The target is a DUF424 family protein from a Candidatus Bathyarchaeota archaeon, possibly just one domain of it. Its binding site is mostly strands, bordered by short helices and loops, and the binder is a helical miniprotein of 72 residues.

Target sequence: MSKDFYMKEHAVGSTKIIGACDRELLGKTIRDETGLEVNVVERFYGGRLVDEEELLRSISDASSVNLIGNRVVKTVIEKGFGRMDNAKKIGGVMFMMIIRI

Starting binder: QERAERALRLILETLEILPENKDEVIEGFFMFAGEEVNALAGLPQYTPEELRAMSNEELRAYFEEAERRLRQ

Here is the predicted structure of the unmutated complex.
């Protein structure tokens, strides 16, 4: 399977927070004409390359997930971990935060 | 109300780790906590644009106060 996503896990006490993005977006800043900005910083998103299966396994026990990229967002929504109405778009790129309570 | 309180805690933790992306945590706030927070008496309501204009310290303080009020 293709490893299409970067993913990094952040442990805050017993809380797991995930940053994940489409492979091609790592290190980029995405802006639109209204001044909205999303930064795909390596410190937060720049972990290991993963395929869809590993991404979904990691998400399933995370407290929150922070996603940037049309492919990663669509994958997560298709598998039932998020909703399209939680996603926002900047410069043609979707991003979303998922909170699992 | 308990869900909104937990969501604010996660939003605050995310802001600590990722201070560069206020827009992402602001969107999370409106999606997961905003309705409950906007129902609190005496707490100012802000638009996404107003929250984005805050410093990270101001935004954290607002979210922390909202969390405190929901806990009561």
């Amino acid at each position: 399977m293709s490893k299409d996503f970067y993913m990094k896990e952040h442990a805050v006490g017993s809380t797991k927070i995930i940053g994940a993005c489409d492979r091609e977006l790592l290190g980029k800043t995405i802006r639109d004409e209204t001044g909205l900005e999303v930064n795909v910083v390596e410190r937060f998103y720049g972990g290991r390359l993963v395929d869809e299966e590993e991404l979904l396994r990691s998400i399933s026990d995370a407290s929150s997930v922070n996603l940037i990229g049309n492919r990663v967002v669509k994958t997560v929504i298709e598998k039932g971990f998020g909703r399209m109405d939680n996603a926002k778009k900047i410069g043609g790129v979707m991003f979303m935060m998922i909170i699992r309570i | 109300q308990e869900r909104a309180e937990r969501a604010l805690r996660l939003i605050l933790e995310t802001l600590e780790i990722l201070p560069e992306n206020k827009d992402e945590v602001i969107e999370g706030f409106f999606m997961f906590a905003g309705e409950e927070v906007n129902a609190l008496a005496g707490l100012p309501q802000y638009t996404p644009e107003e929250l984005r204009a805050m410093s990270n310290e101001e935004l954290r303080a607002y979210f922390e106060e909202a969390e405190r009020r929901l806990r009561q």

All structures and binding effects here come from computation, with nothing measured. Each mutant is made from the best design so far, the baseline, and compared with it. Replacements are always in the binder, and the partners they touch belong to the target.

## Mutant 1: Leu18Asn

Leu18, in the loop after the binder's first helix, rests against target Phe44. In predicted binding, Leu18Asn leaves the binder about level with the baseline, which stays. Asn still touches Phe44, suggesting that this contact does not need a greasy side chain. Binder Glu20 loses its salt bridge to target Arg43 at no evident cost.

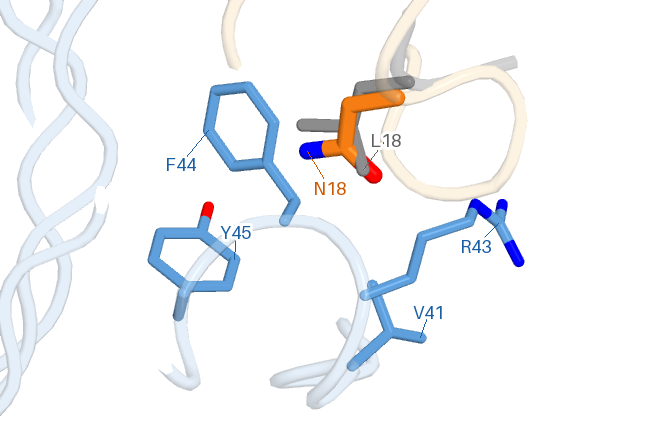
Leu18Asn near target Val41, Arg43, Phe44 and Tyr45, with the old side chain gray, the new one orange and target residues blue. Here and below, any dashes link polar atoms that lie close in one sampled model; the text follows the consensus of the predictions, so the two can differ.

## Mutant 2: Arg6Asn + Glu27Asp

Arg6 in the first helix touches target Ile101, and Glu27 in the second lies against Lys88 and Phe95. This variant is predicted to perform worse than the baseline and is dropped. No reliable binding geometry emerges. Both side chains get shorter and may fall short of their partners, but their effects cannot be separated.

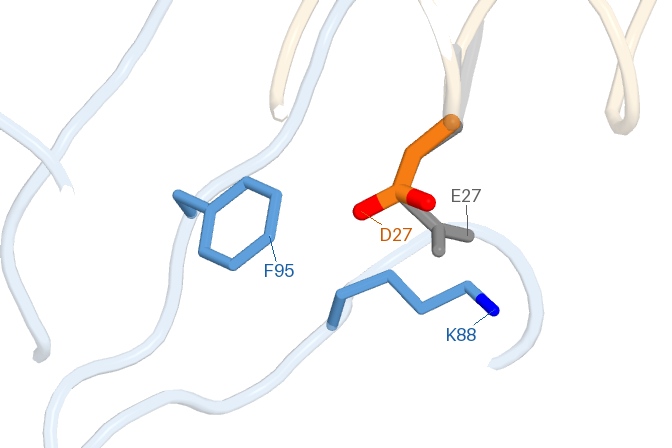
Glu27Asp with target Lys88 and Phe95.

## Mutant 3: Phe32Leu

Phe32, in the second helix, covers target Met97 and Ile99. Phe32Leu is computed to be unfavorable for binding and is discarded. The model cannot place this mutant with confidence. Leu is hydrophobic too, so the ring's size or flat shape probably matters on this strand.

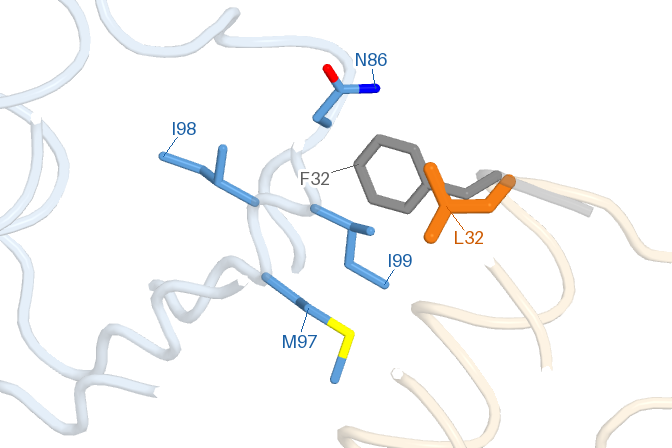
Phe32Leu with target Asn86, Met97, Ile98 and Ile99.

## Mutant 4: Ile11Ala

Ile11 meets the same Met97 and Ile99 from the first helix. For Ile11Ala, the predicted result is a loss in binding, so Ile stays. The bound arrangement becomes uncertain, plausibly because a lone methyl group leaves a gap over these nonpolar residues.

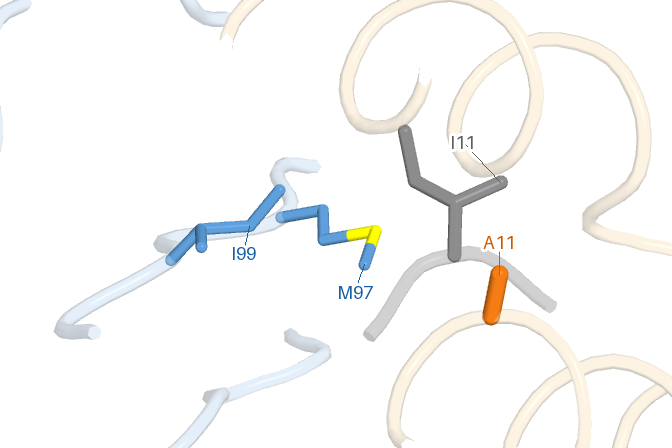
Ile11Ala with target Met97 and Ile99.

## Mutant 5: Leu10Met + Asn21Lys + Arg52Lys

Leu10 touches target Ser63 and Ile99, the loop residue Asn21 hydrogen bonds to Asn39 and its backbone, and Arg52 in the third helix leans on Leu36. These replacements are expected to make the binder far inferior to the baseline, and none is kept. There is no trustworthy complex to inspect. Lys may be unable to reproduce the short hydrogen bonds of Asn21, though either other change could be responsible.

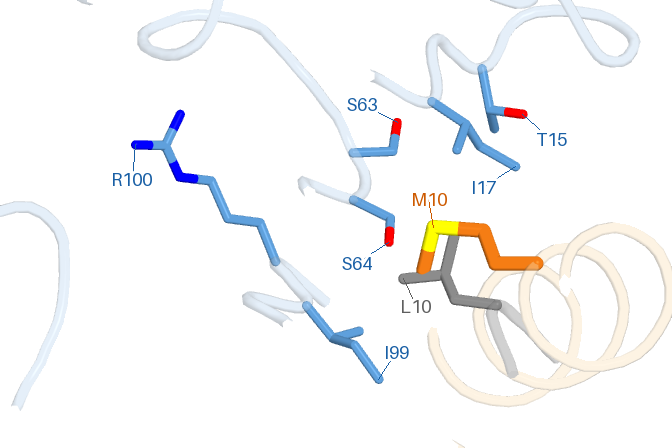
Leu10Met among target Thr15, Ile17, Ser63, Ser64, Ile99 and Arg100.

## Mutant 6: Ile17Lys

Binder Ile17 ends the first helix against target His10, Val12 and Phe44, with a backbone hydrogen bond to Arg43. The Ile17Lys variant performs worse than the baseline in the prediction and is set aside. Its placement is unresolved, but a positive charge likely suits neither this largely nonpolar patch nor the nearby Arg43.

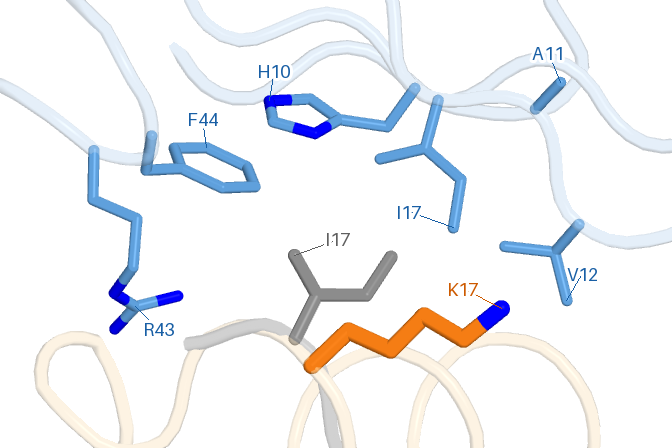
Ile17Lys laid onto the earlier design's pose, near target His10, Val12, Ile17, Arg43 and Phe44.

## Mutant 7: Glu13Trp + Leu18Gln + Arg52Phe

Glu13 in the first helix touches target Val12, Leu18 touches Phe44, and Arg52 touches Leu36. The combination is predicted to be strongly unfavorable and is rejected. It yields no dependable complex. Since position 18 tolerates the similar Asn, the aromatic replacements are likelier suspects, but neither is tested alone.

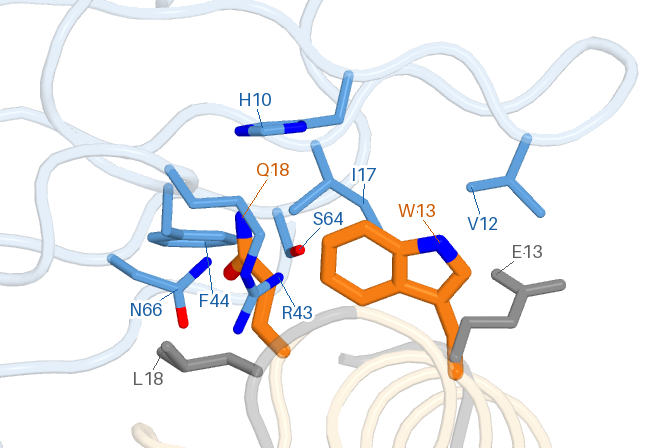
Glu13Trp and Leu18Gln laid onto the earlier design's pose, near target His10, Val12, Ile17, Arg43, Phe44, Ser64 and Asn66.

## Mutant 8: Glu24Met

Glu24, early in the second helix, hydrogen bonds to target Tyr45 and touches Phe95. Modelled binding for Glu24Met shows a gain, and it becomes the baseline. Met gives up the hydrogen bond but fits among Asn66, Ile68, Phe95 and Met97. A long, uncharged side chain probably enters this recess more easily than a carboxylate, which is costly to strip of water. Elsewhere, binder Ile17 reaches target Ile17, and Glu27 forms a salt bridge with Lys88.

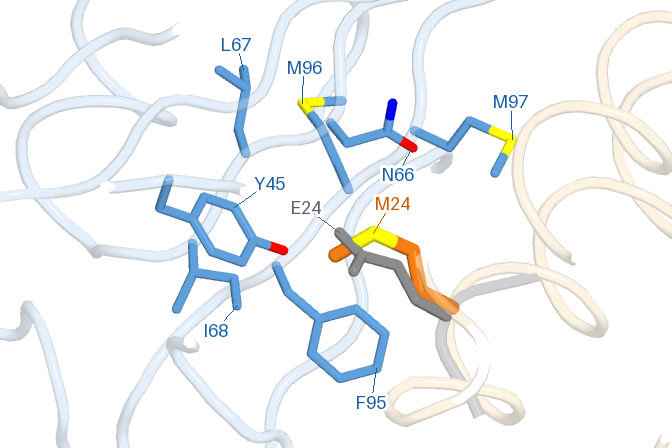
Glu24Met among target Tyr45, Asn66, Leu67, Ile68, Phe95, Met96 and Met97.

## Mutant 9: Ile17Tyr + Met24Ser

Binder Ile17 sits against target His10, Val12, Ile17 and Phe44, while Met24 fills the recess by Phe95. This pair presumably makes the binder far weaker than the baseline, according to the model, and is dropped. No convincing pose is found. Tyr may crowd one site while Ser underfills the other, and either could account for the loss.

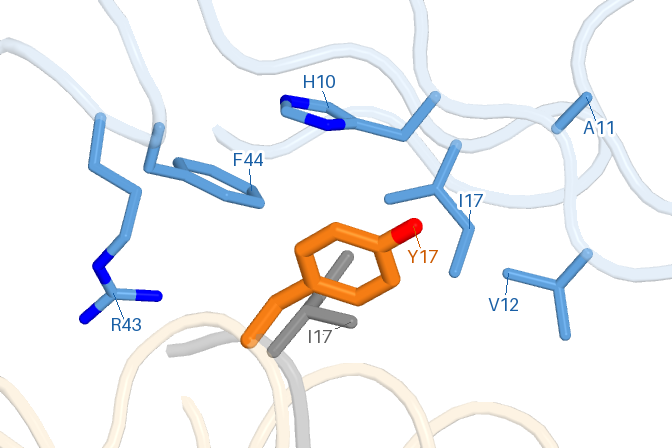
Ile17Tyr near target His10, Val12, Ile17, Arg43 and Phe44.

## Mutant 10: Leu18Tyr + Glu27Tyr

Leu18 contacts target Phe44, and Glu27 pairs with Lys88. The variant is predicted to perform about on par with the baseline and is not adopted. Tyr18 touches Val41 and Phe44 and hydrogen bonds to the Asn39 backbone. Tyr27 lies on Lys88 and Phe95 and bonds to the Asn86 backbone. These gains may be offset by losses, including the Lys88 salt bridge and binder Glu20's contacts with Asn39 and Val41.

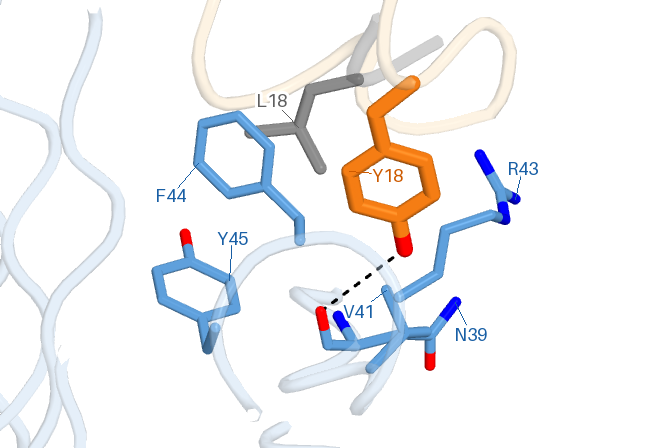
Leu18Tyr with target Asn39, Val41, Arg43, Phe44 and Tyr45.

## Mutant 11: Met24Gln

Met24 is surrounded by target Asn66, Ile68, Phe95 and Met97. Met24Gln is computed to be roughly neutral for binding, so Met remains. Gln touches Asn66 and hydrogen bonds to Tyr45 and the backbones of Leu67 and Met96, while binder Asn21 loses contacts with Asn39. The recess apparently accepts a polar group that is uncharged and finds partners.

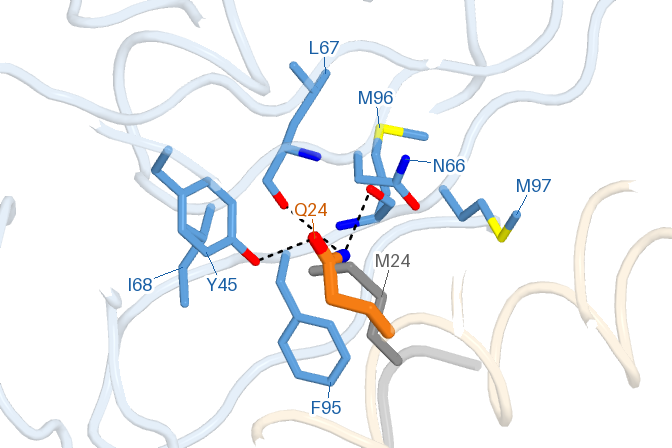
Met24Gln among target Tyr45, Asn66, Leu67, Ile68, Phe95, Met96 and Met97.

## Mutant 12: Ile17Leu

Binder Ile17 still contacts target His10, Val12, Ile17 and Phe44. With Ile17Leu, predicted binding gains over the baseline, and Leu is carried forward. It keeps the backbone bond to Arg43 and every partner except Val12, while binder Glu20 loses a backbone bond to Asn39. The contacts do not explain the gain, though Leu's branching may fit the helix or the patch better.

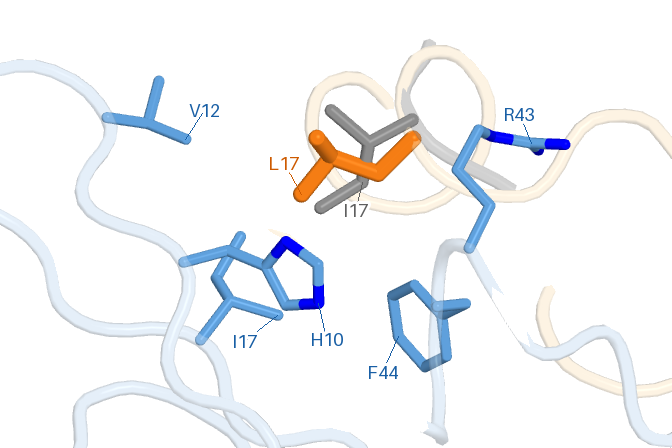
Ile17Leu with target His10, Val12, Ile17, Arg43 and Phe44.

## Mutant 13: Glu27Lys

Glu27 now lies against target Lys88 and Phe95. Glu27Lys is expected to leave binding about equal to the baseline and is not kept. Lys turns to Asn86 and hydrogen bonds to the Asp85 backbone, while binder Asp23 picks up a salt bridge with Lys88. Position 27 evidently does not require a negative charge, perhaps because a neighbor can supply one.

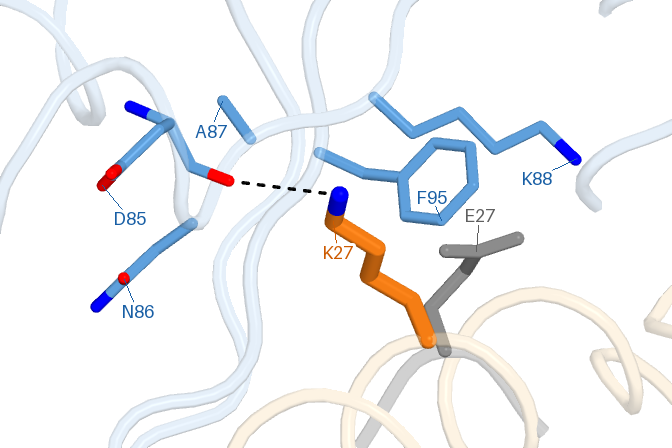
Glu27Lys with target Asp85, Asn86, Ala87, Lys88 and Phe95.

## Mutant 14: Ile11Trp + Glu20Ser

Ile11 contacts target Met97 and Ile99, while the loop residue Glu20 touches Val41 and forms a salt bridge with Arg43. This variant performs far worse in the prediction and is discarded. Its pose is too uncertain to read. Trp may be oversized and Ser may loosen the loop, but neither is tested separately.

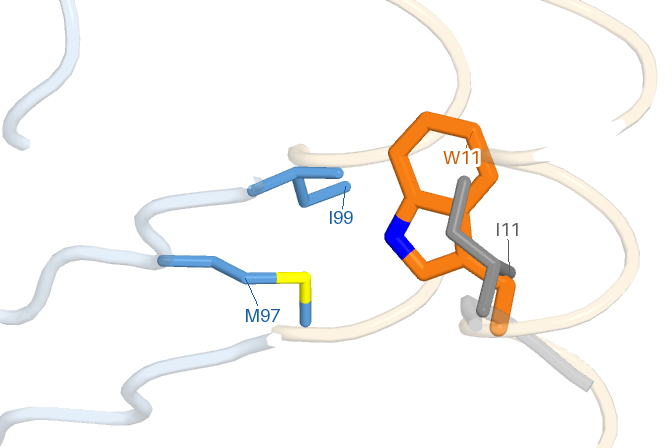
Ile11Trp with target Met97 and Ile99.

## Mutant 15: Glu5Ala + Glu13Leu

Both sit in the first helix, where Glu5 has no lasting target contact and Glu13 touches Val12. The pair is predicted to be favorable for binding and becomes the baseline. Leu13 spreads over target Val12, Thr15 and Ile17, a largely nonpolar surface that should suit it. Ala5 stays clear of the target, so Leu is the likelier contributor, although Ala could help by stabilizing the helix.

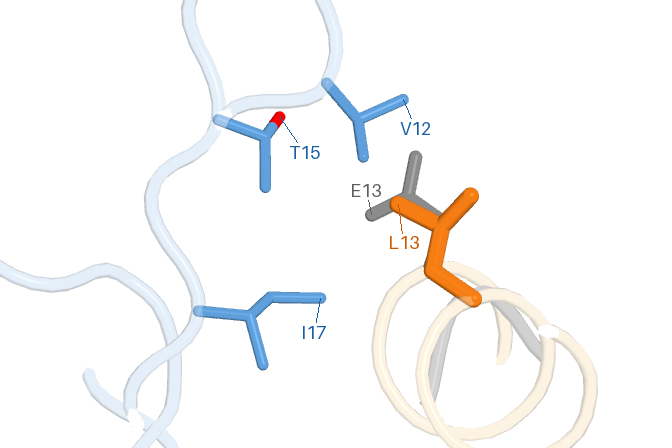
Glu13Leu with target Val12, Thr15 and Ile17.

## Mutant 16: Glu20Leu

Glu20 touches target Val41, pairs with Arg43 and makes a backbone hydrogen bond to Asn39. For Glu20Leu, the computed result is a large loss in binding, so Glu stays. Leu only grazes Asn39 and Val41, and binder Leu17 loses its backbone bond to Arg43. The salt bridge alone seemed dispensable in the Leu18Asn mutant, so the likely problem is the loop losing several polar anchors together.

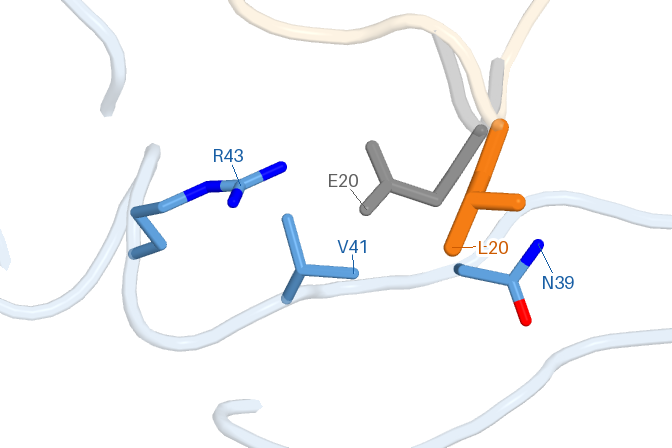
Glu20Leu with target Asn39, Val41 and Arg43.

## Mutant 17: Asp23Met + Glu27Ala + Met31Thr

Along the second helix, Asp23 brushes target Leu36 and Glu37, Glu27 meets Lys88 and Phe95, and Met31 touches Asn86. These replacements are predicted to make the binder superior to the baseline, and all are carried forward. Met23 lies across Leu36, Ile90 and Phe95, while Ala27 and Thr31 retain Lys88 and Asn86, respectively. Covering that hydrophobic patch is a plausible cause, but no mutant isolates it.

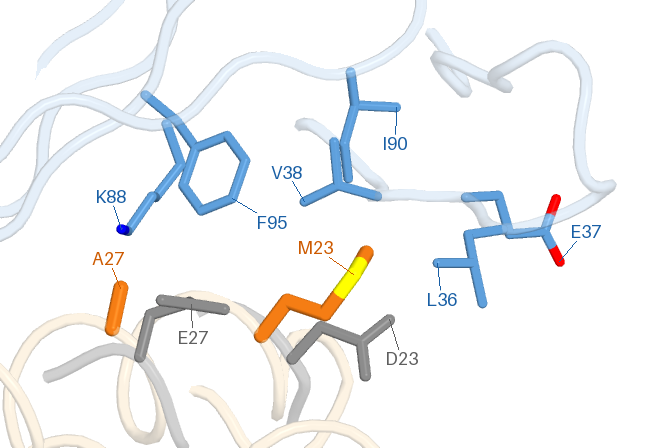
Asp23Met and Glu27Ala with target Leu36, Glu37, Val38, Lys88, Ile90 and Phe95.

## Mutant 18: Arg3Glu

Arg3, near the binder's N-terminus, hydrogen bonds to the backbone of target Ile101. The Arg3Glu variant is modelled to perform about as well as the baseline, which is retained. Glu loses the bond but still touches Ile101, so charge seems to matter little at this edge.

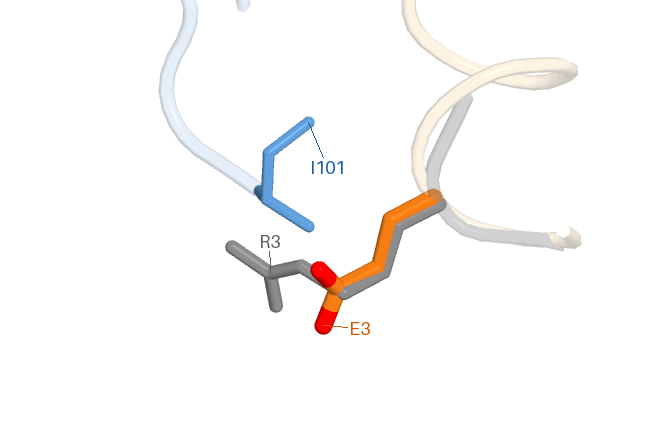
Arg3Glu with target Ile101.

## Mutant 19: Thr14Trp + Leu17Tyr

Thr14 in the first helix touches target Met97, and Leu17 contacts target His10, Ile17 and Phe44. The pair is computed to be strongly unfavorable and is rejected. Trp14 reaches target Ile17, Phe44, Ser64, Val65, Asn66 and Met97, with a hydrogen bond to Ser64. Tyr17 touches Val12 and Ile17 but leaves His10 and Phe44, and binder Met24 loses Met96 and Met97. The rings may disturb a well-fitted interface despite their new contacts, though neither can be blamed individually.

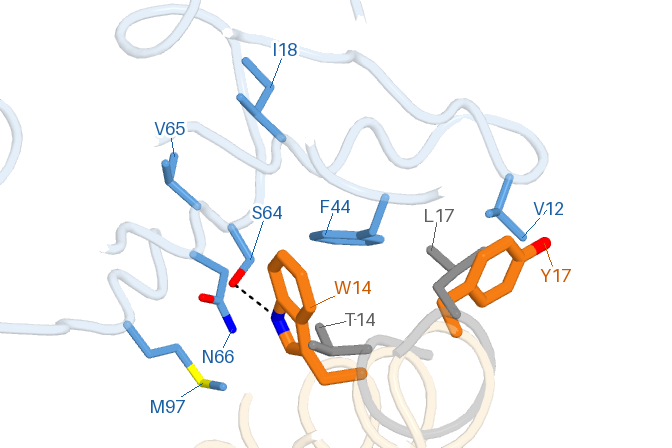
Thr14Trp and Leu17Tyr with target Val12, Ile18, Phe44, Ser64, Val65, Asn66 and Met97.

## The resulting design

The best design is mutant 17, carrying Glu5Ala + Glu13Leu + Ile17Leu + Asp23Met + Glu24Met + Glu27Ala + Met31Thr. It is predicted to bind far better than the starting binder, with a confidently modelled interface.

Final binder: QERAARALRLILLTLELLPENKMMVIAGFFTFAGEEVNALAGLPQYTPEELRAMSNEELRAYFEEAERRLRQ

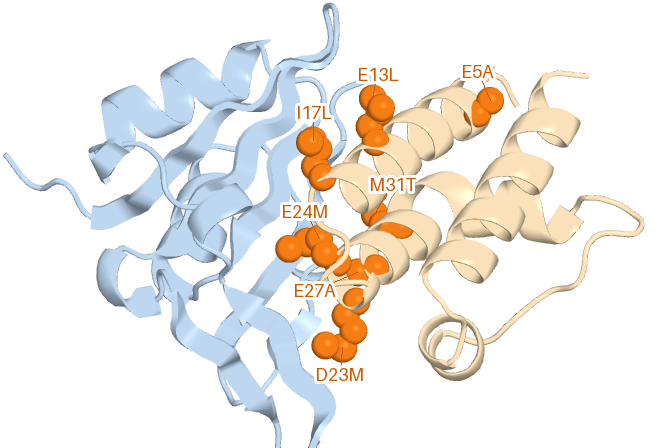
The whole final complex, with the target pale blue, the binder pale orange and side chains that differ from the start as orange spheres.

## What this target wants

The predictions favor well-fitted nonpolar side chains over the target's strands. Binder Ile11 and Phe32 meet target Ile99, and shrinking either hurts, while Leu10 and Thr14 complete the cover around Ile99 and Met97. Position 17 does best with Leu against target His10, Ile17 and Phe44. Position 24 wants a long, uncharged residue such as Met or Gln in the recess by Asn66 and Phe95. Leu13 and Met23 extend the nonpolar contact, though each is supported only in combination.

The binder's loop appears to need polar anchors: Glu20 by target Val41 and Arg43 and, less certainly, Asn21 by Asn39. Positions 3, 18 and 27 are more forgiving. The predictions argue against Lys at 17 and Leu at 20, and they suggest caution with large aromatics at 11, 13, 14, 17 and 52, each of which appears only in combinations that fare far worse.